The target was a bacterial DUF433 domain-containing protein, possibly a single domain of it. Its site was a mostly helical surface, rich in leucine and alanine and edged by charged side chains, with a short loop offering exposed backbone.

Target sequence: MIGNAKWRDRAMIQDQPAGVHSDPRIMGGTPVFVGTRVPFQTLLDYLEAGQPLSDFLDDFPTVVREQAIAALEEAKEALLARARATG

Starting minibinder, 91 residues: SSKKDDSNFSPEERVKTMRGLMVIYLFFKAEGNPKAEELKKDILEIAKFVDLDDLYKAQKEAAEKGGGELGSPESPEFKKLWKEIKKAKAQ

Every structure and binding effect here was computed from predicted interfaces, not measured.

Each candidate was made from the baseline, the best design so far, and compared with it. Swapped residues always belong to the binder.

Candidate 1 was Leu39→Arg + Ile46→Met, both in helix 2. Leu39 had rested against target Lys76 and Leu80, and Ile46 against target Ala83. The calculation strongly disfavored the pair. No reliable pose emerged, though an arginine beside target Lys76 may have brought charge repulsion to a nonpolar contact.

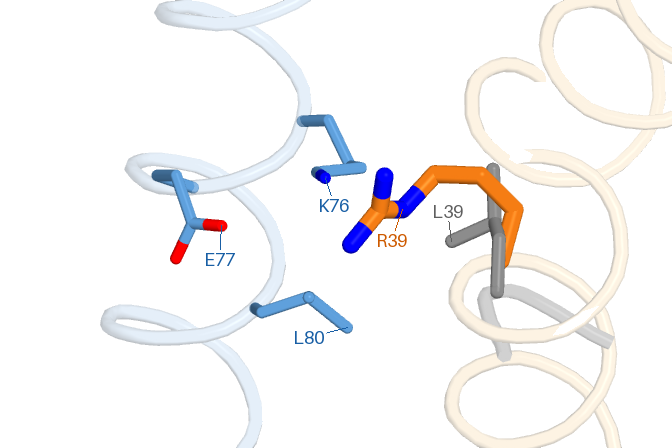
Leu39→Arg, overlaid on the earlier pose near target Lys76, Glu77 and Leu80, with the old side chain gray, the new one orange and target residues blue. Dashes in these pictures mark polar contacts in a single prediction; only those that persist from model to model count as bonds in the text.

Candidate 2 combined Leu39→Gln + Gly68→Asn. Leu39 had touched target Lys76 and Leu80, while loop residue Gly68 had shared a backbone hydrogen bond with target Ala49. Predicted affinity was lower, and the starting design remained the baseline. The binder could not be placed with confidence; lost nonpolar surface or lost glycine flexibility could have contributed.

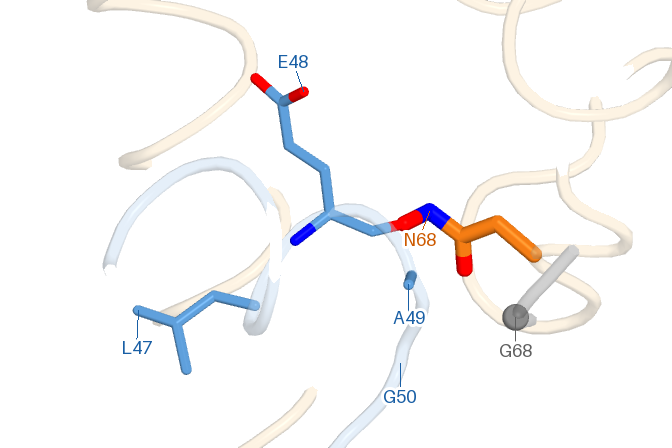
Gly68→Asn beside target Leu47, Glu48, Ala49 and Gly50.

Candidate 3 carried Val23→Met + Leu70→Ile. Val23, in helix 1, had contacted target Leu47 and Glu48, and loop residue Leu70 had lain against target Gly50. The modelled interaction became much stronger, making this the baseline. Met23 touched only target Leu47, while Ile70 kept target Gly50, added a backbone hydrogen bond to it and reached Pro52. Binder Phe28, Glu31 and Lys35 gained packing against target Leu72, Leu53 and Glu73, respectively, as binder Phe27 left target Ile69 and Leu72. The β-branched isoleucine may have steadied the loop for backbone pairing, but neither swap was tested alone.

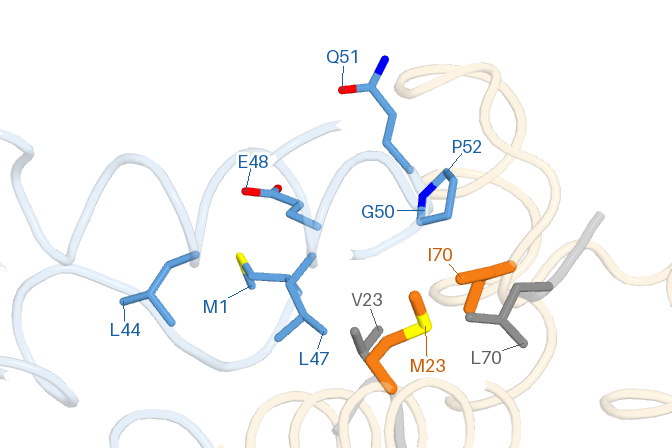
Leu70→Ile and Val23→Met with target Leu47, Glu48, Gly50 and Pro52.

Candidate 4 was Phe27→His + Ile70→Asn. Phe27, in helix 1, had sat against target Leu47 and Leu53, and Ile70 against target Gly50 and Pro52. Predicted affinity fell sharply. There was no dependable pose to inspect, but both swaps put polar groups where nonpolar packing had been, a plausible cost.

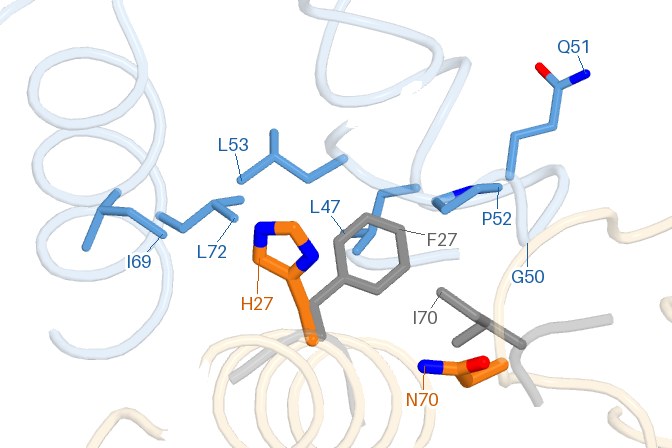
Phe27→His and Ile70→Asn, overlaid on the earlier pose near target Leu47, Gly50, Pro52 and Leu53.

Candidate 5 paired Lys16→Arg + Phe27→Tyr in helix 1. Lys16 had lacked a consistent partner, whereas Phe27 had touched target Leu47 and Leu53. This was heavily disfavored. In a shifted pose, Arg16 formed salt bridges to target Asp45 and Glu48, Tyr27 moved to target Gln51 and Pro52, and binder Leu21 lost target Leu79 and Leu80. The tyrosine hydroxyl may have fitted poorly among leucines, or the new salt bridges may have drawn the helix out of place.

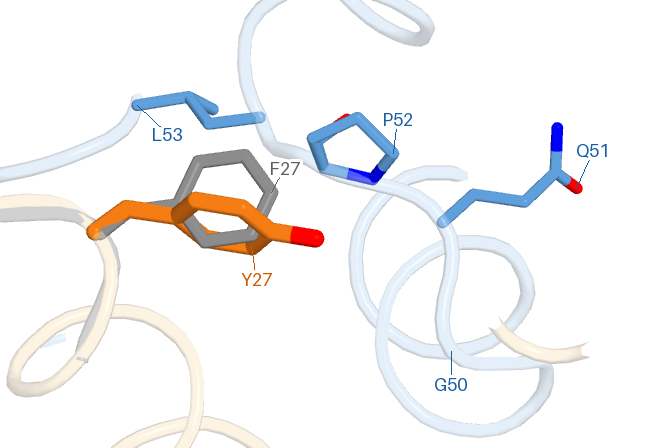
Phe27→Tyr near target Gln51, Pro52 and Leu53, with the old binder overlaid on the new pose.

In candidate 6 the swaps were Met23→His + Glu31→Gln, both in helix 1. Met23 had touched target Leu47; Glu31 had leaned on target Leu53 and formed a salt bridge with Arg65. The modelled interaction weakened greatly. His23 contacted target Glu48 instead, and Gln31 made only a hydrogen bond to target Arg65. Losing the leucine contacts and the charge pair probably outweighed these replacements.

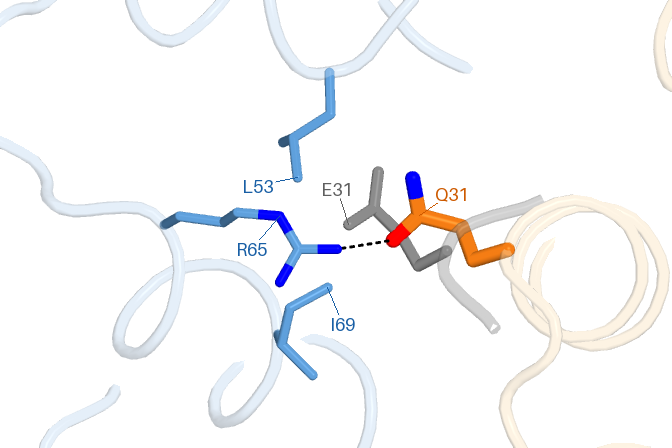
Glu31→Gln with target Leu53, Arg65 and Ile69.

Candidate 7 was Phe9→Leu + Gly20→His. Loop residue Phe9 had covered target Arg82, Ala83 and Thr86, and Gly20 in helix 1 had grazed target Leu79. Predicted affinity was essentially unchanged, so the swaps were not kept. Leu9 retained only target Arg82, while His20 touched and hydrogen-bonded to target Glu48. A gain may have offset a loss, or neither mattered much.

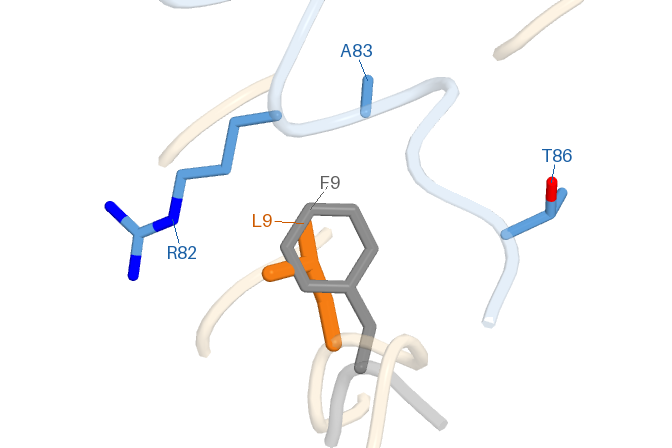
Phe9→Leu beside target Arg82, Ala83 and Thr86.

Candidate 8 introduced Glu13→Asp + Ile70→Gln. Glu13, in helix 1, had only brushed target Arg82, and Ile70 had contacted target Gly50 and Pro52. The calculation disfavored it. Asp13 made a salt bridge with target Arg82; Gln70 preserved the backbone bond to target Gly50 but lost Pro52. This suggested that nonpolar packing on the proline mattered beyond the backbone bond.

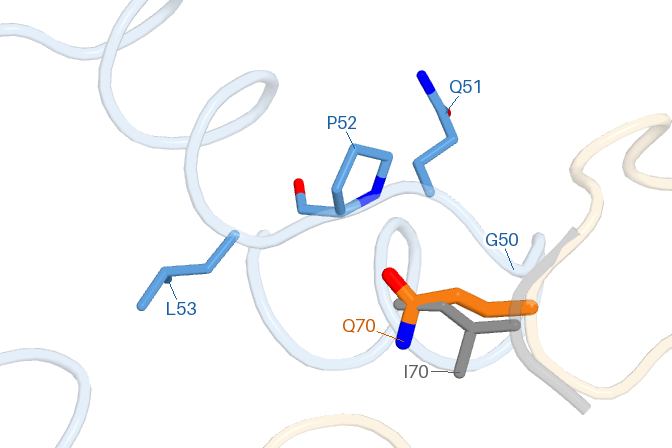
Ile70→Gln with target Gly50, Gln51, Pro52 and Leu53.

Candidate 9 made two swaps in helix 1, Ile24→Met + Glu31→Ala. Ile24 had rested on target Ala75 and Lys76, and Glu31 had engaged target Leu53 and Arg65. Predicted affinity was much lower. The pose moved, with Met24 reaching target Leu47, Leu53 and Leu72 and Ala31 holding no lasting contact. Removing the salt bridge, or replacing a compact side chain with a flexible one, may have unseated the helix.

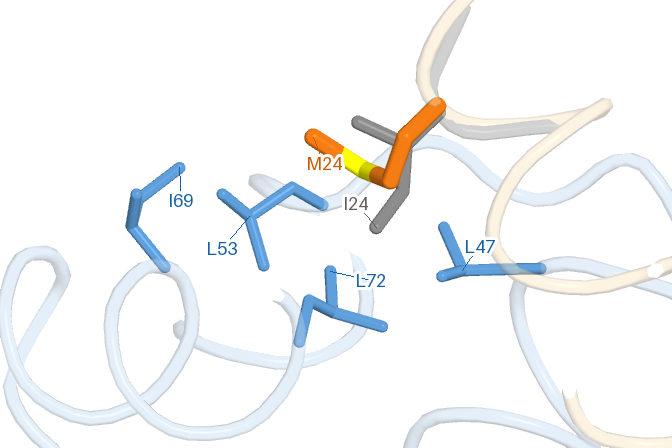
Ile24→Met near target Leu47, Leu53, Ile69 and Leu72, with the old binder overlaid on the new pose.

Candidate 10 was Arg19→Trp + Phe27→Leu. In this baseline Arg19, in helix 1, had no stable partner, while Phe27 touched target Leu47 and Leu53. The modelled interaction got weaker. Trp19 found no partner either, and Leu27 kept both leucines and added target Leu72. The contacts did not explain the decline.

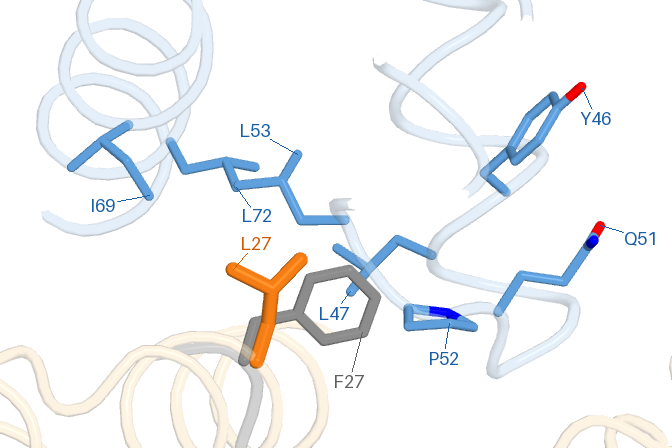
Phe27→Leu among target Leu47, Leu53, Ile69 and Leu72.

Candidate 11 joined Lys4→Tyr + Phe27→Thr. Lys4, in the N-terminal loop, had made no regular contact, and Phe27 had lain against target Leu47 and Leu53. The calculation favored this candidate, and it became the baseline. Tyr4 stayed unengaged, Thr27 only skimmed target Leu47, Leu53 and Leu72, and binder Met23 loosened from target Leu47. No new packing accounted for the gain. A smaller residue at 27 might have let the helix settle, although its effect was not separated from that of Tyr4.

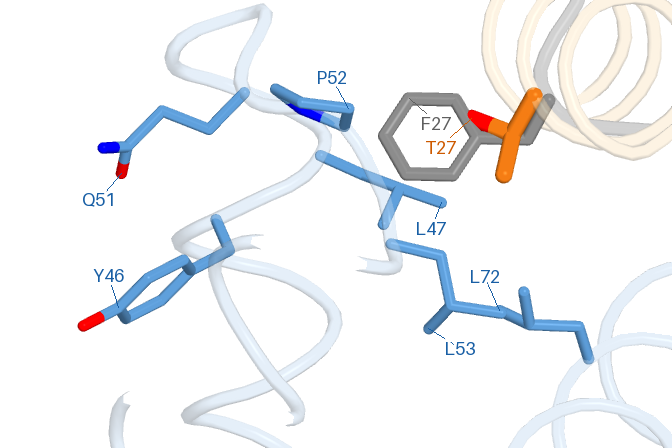
Phe27→Thr among target Leu47, Leu53 and Leu72.

Candidate 12 was Glu13→Ala + Arg19→Leu. Glu13 had lightly touched target Arg82, and Arg19 now formed a salt bridge with target Glu48. Predicted affinity dropped. Neither new residue held a contact, although binder Met23 and Thr27 gained packing on target Leu47. The missing salt bridge was a plausible cause, though replacing Arg19 had also accompanied a decline in a baseline without that bridge.

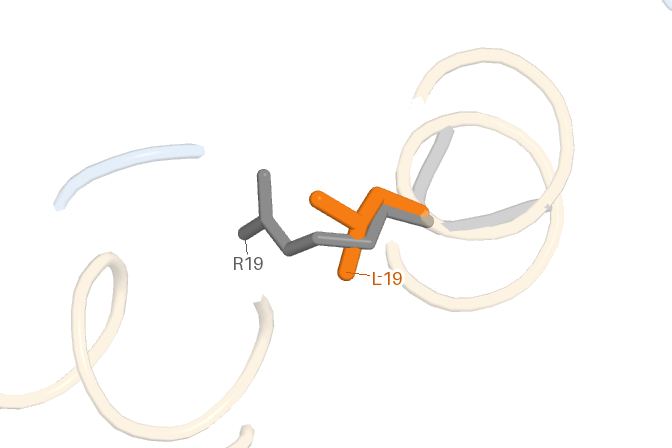
Arg19→Leu, with the old binder overlaid on the new pose and no target residue near enough to draw.

Candidate 13 carried Leu21→Phe + Asp42→Val. Leu21, in helix 1, had nestled among target Lys76, Leu79 and Leu80; Asp42, in helix 2, had touched target Leu80 and paired with Arg84. The modelled interaction was far weaker. Phe21 kept only target Leu79, Val42 kept only target Leu80, and the binder shifted, pulling its Ile24 off target Ala75 and Lys76. The ring was probably too bulky, and valine could not replace the salt bridge.

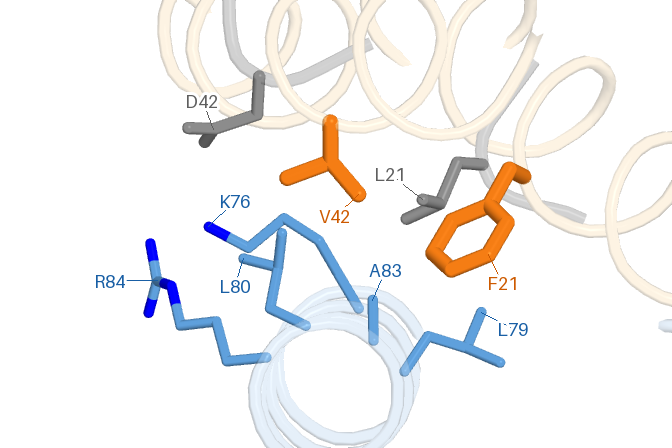
Leu21→Phe and Asp42→Val with target Lys76, Leu79, Leu80 and Arg84.

Candidate 14 combined Phe9→Leu + Leu39→Gln. Here Phe9 had contacted target Thr86, and Leu39 target Lys76. The calculation showed no clear preference, and the baseline stood. Leu9 moved to target Arg82 and Gln39 still touched target Lys76. Binder Asp42 lost its bridge to target Arg84, while binder Tyr4 and Asn8 picked up target Ala83 and Thr86, perhaps in compensation. Both swapped positions appeared to allow some variation.

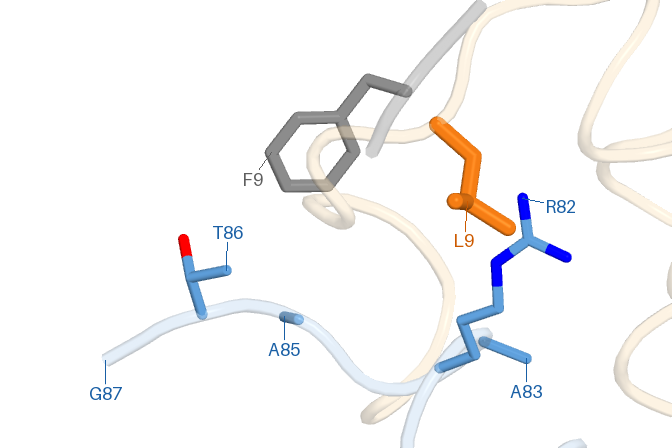
Phe9→Leu near target Arg82, Ala83 and Thr86.

Candidate 15 was Asp5→Ile + Arg19→Val. Loop residue Asp5 had grazed target Gly87, and Arg19 had paired with target Glu48. Predicted affinity came out lower. Ile5 just reached target Arg82, and Val19 had no persistent partner. This again suggested that a nonpolar residue was a poor substitute for Arg19, although that position never changed alone.

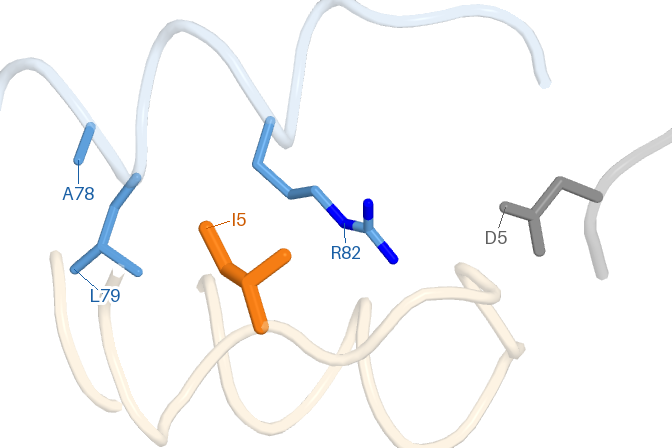
Asp5→Ile near target Ala78, Leu79 and Arg82, with the old binder overlaid on the new pose.

Candidate 16 introduced Phe28→Val + Ile70→Val. Phe28, in helix 1, had pressed against target Leu72 and Glu73, while Ile70 had held target Gly50 and Pro52. The pair was strongly disfavored by the calculation. The binder took a different pose in which neither valine kept a target contact. The shorter side chains may have been unable to fill the original site.

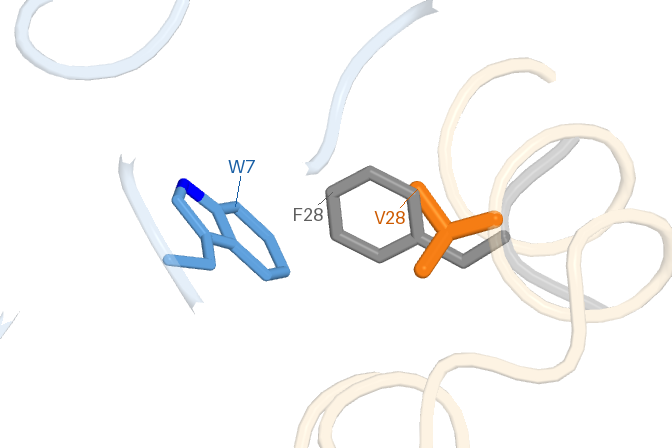
Phe28→Val near target Trp7, with the old binder overlaid on the new pose.

Candidate 17 paired Leu21→Phe + Ile70→Asp. Leu21 had contacted target Lys76, Leu79 and Leu80, and Ile70 target Gly50 and Pro52. A large fall in predicted affinity followed. The pose was too uncertain to read, but crowding at 21 and a charge facing the target's proline were both possible causes.

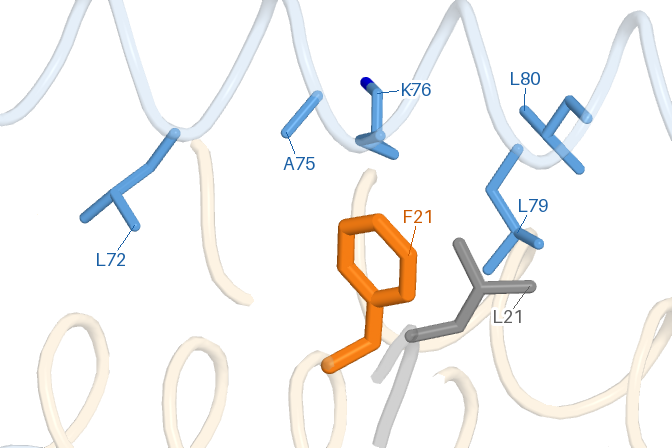
Leu21→Phe with target Ala75, Lys76, Leu79 and Leu80.

Candidate 18 was Asn8→Glu + Met23→Glu. Loop residue Asn8 had brushed target Arg82, and Met23 had made light contact with target Leu47 and Gly50. The modelled interaction became much weaker. Glu8 remained marginal, Glu23 lay against target Leu47, and in the shifted pose binder Arg19 lost its bridge to target Glu48. A carboxylate beside a leucine, with an acidic neighbor, was probably a poor match.

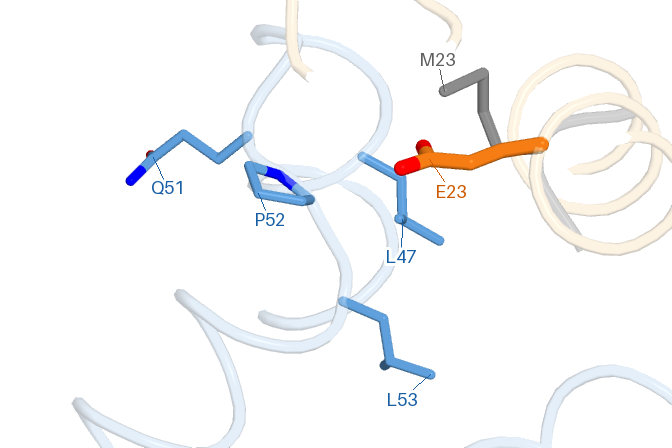
Met23→Glu near target Leu47, Gln51, Pro52 and Leu53, with the old binder overlaid on the new pose.

The best design overall was candidate 11, carrying Lys4→Tyr + Val23→Met + Phe27→Thr + Leu70→Ile. Its predicted affinity was much higher than that of the start, and its interface was modelled with confidence.

Final sequence: SSKYDDSNFSPEERVKTMRGLMMIYLTFKAEGNPKAEELKKDILEIAKFVDLDDLYKAQKEAAEKGGGEIGSPESPEFKKLWKEIKKAKAQ

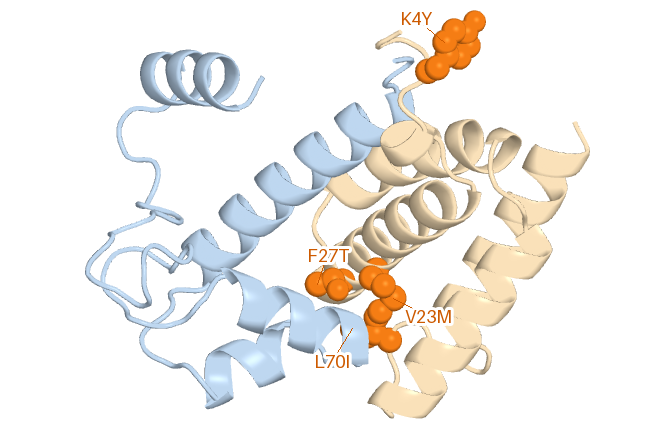
The final complex, with the target pale blue, the binder pale orange and side chains that differ from the start as orange spheres.

Because swaps came in pairs, preferences at single positions remained inferences. The predictions favored a closely fitted nonpolar face on helix 1: Leu21 against target Lys76, Leu79 and Leu80, Ile24 against target Ala75 and Lys76, and Phe28 against target Leu72 and Glu73. Binder Thr17, Leu39 and Ile46 extended this surface. They also favored isoleucine at binder position 70, covering target Pro52 while the backbone of binder residues 68 to 70 bonded to target Ala49 and Gly50. Near target Leu47, the preferred combination was methionine at 23 and a small threonine at 27.

Around the rim, the favored design matched charges, with binder Arg19, Glu31, Lys35 and Asp42 facing target Glu48, Arg65, Glu73 and Arg84, respectively. The binder changes to avoid, by these predictions, were polar or shorter residues at 70, an aromatic ring at 21, histidine or glutamate at 23, polar rings at 27, a small residue at 28, and removal of the charge at 19 or 31.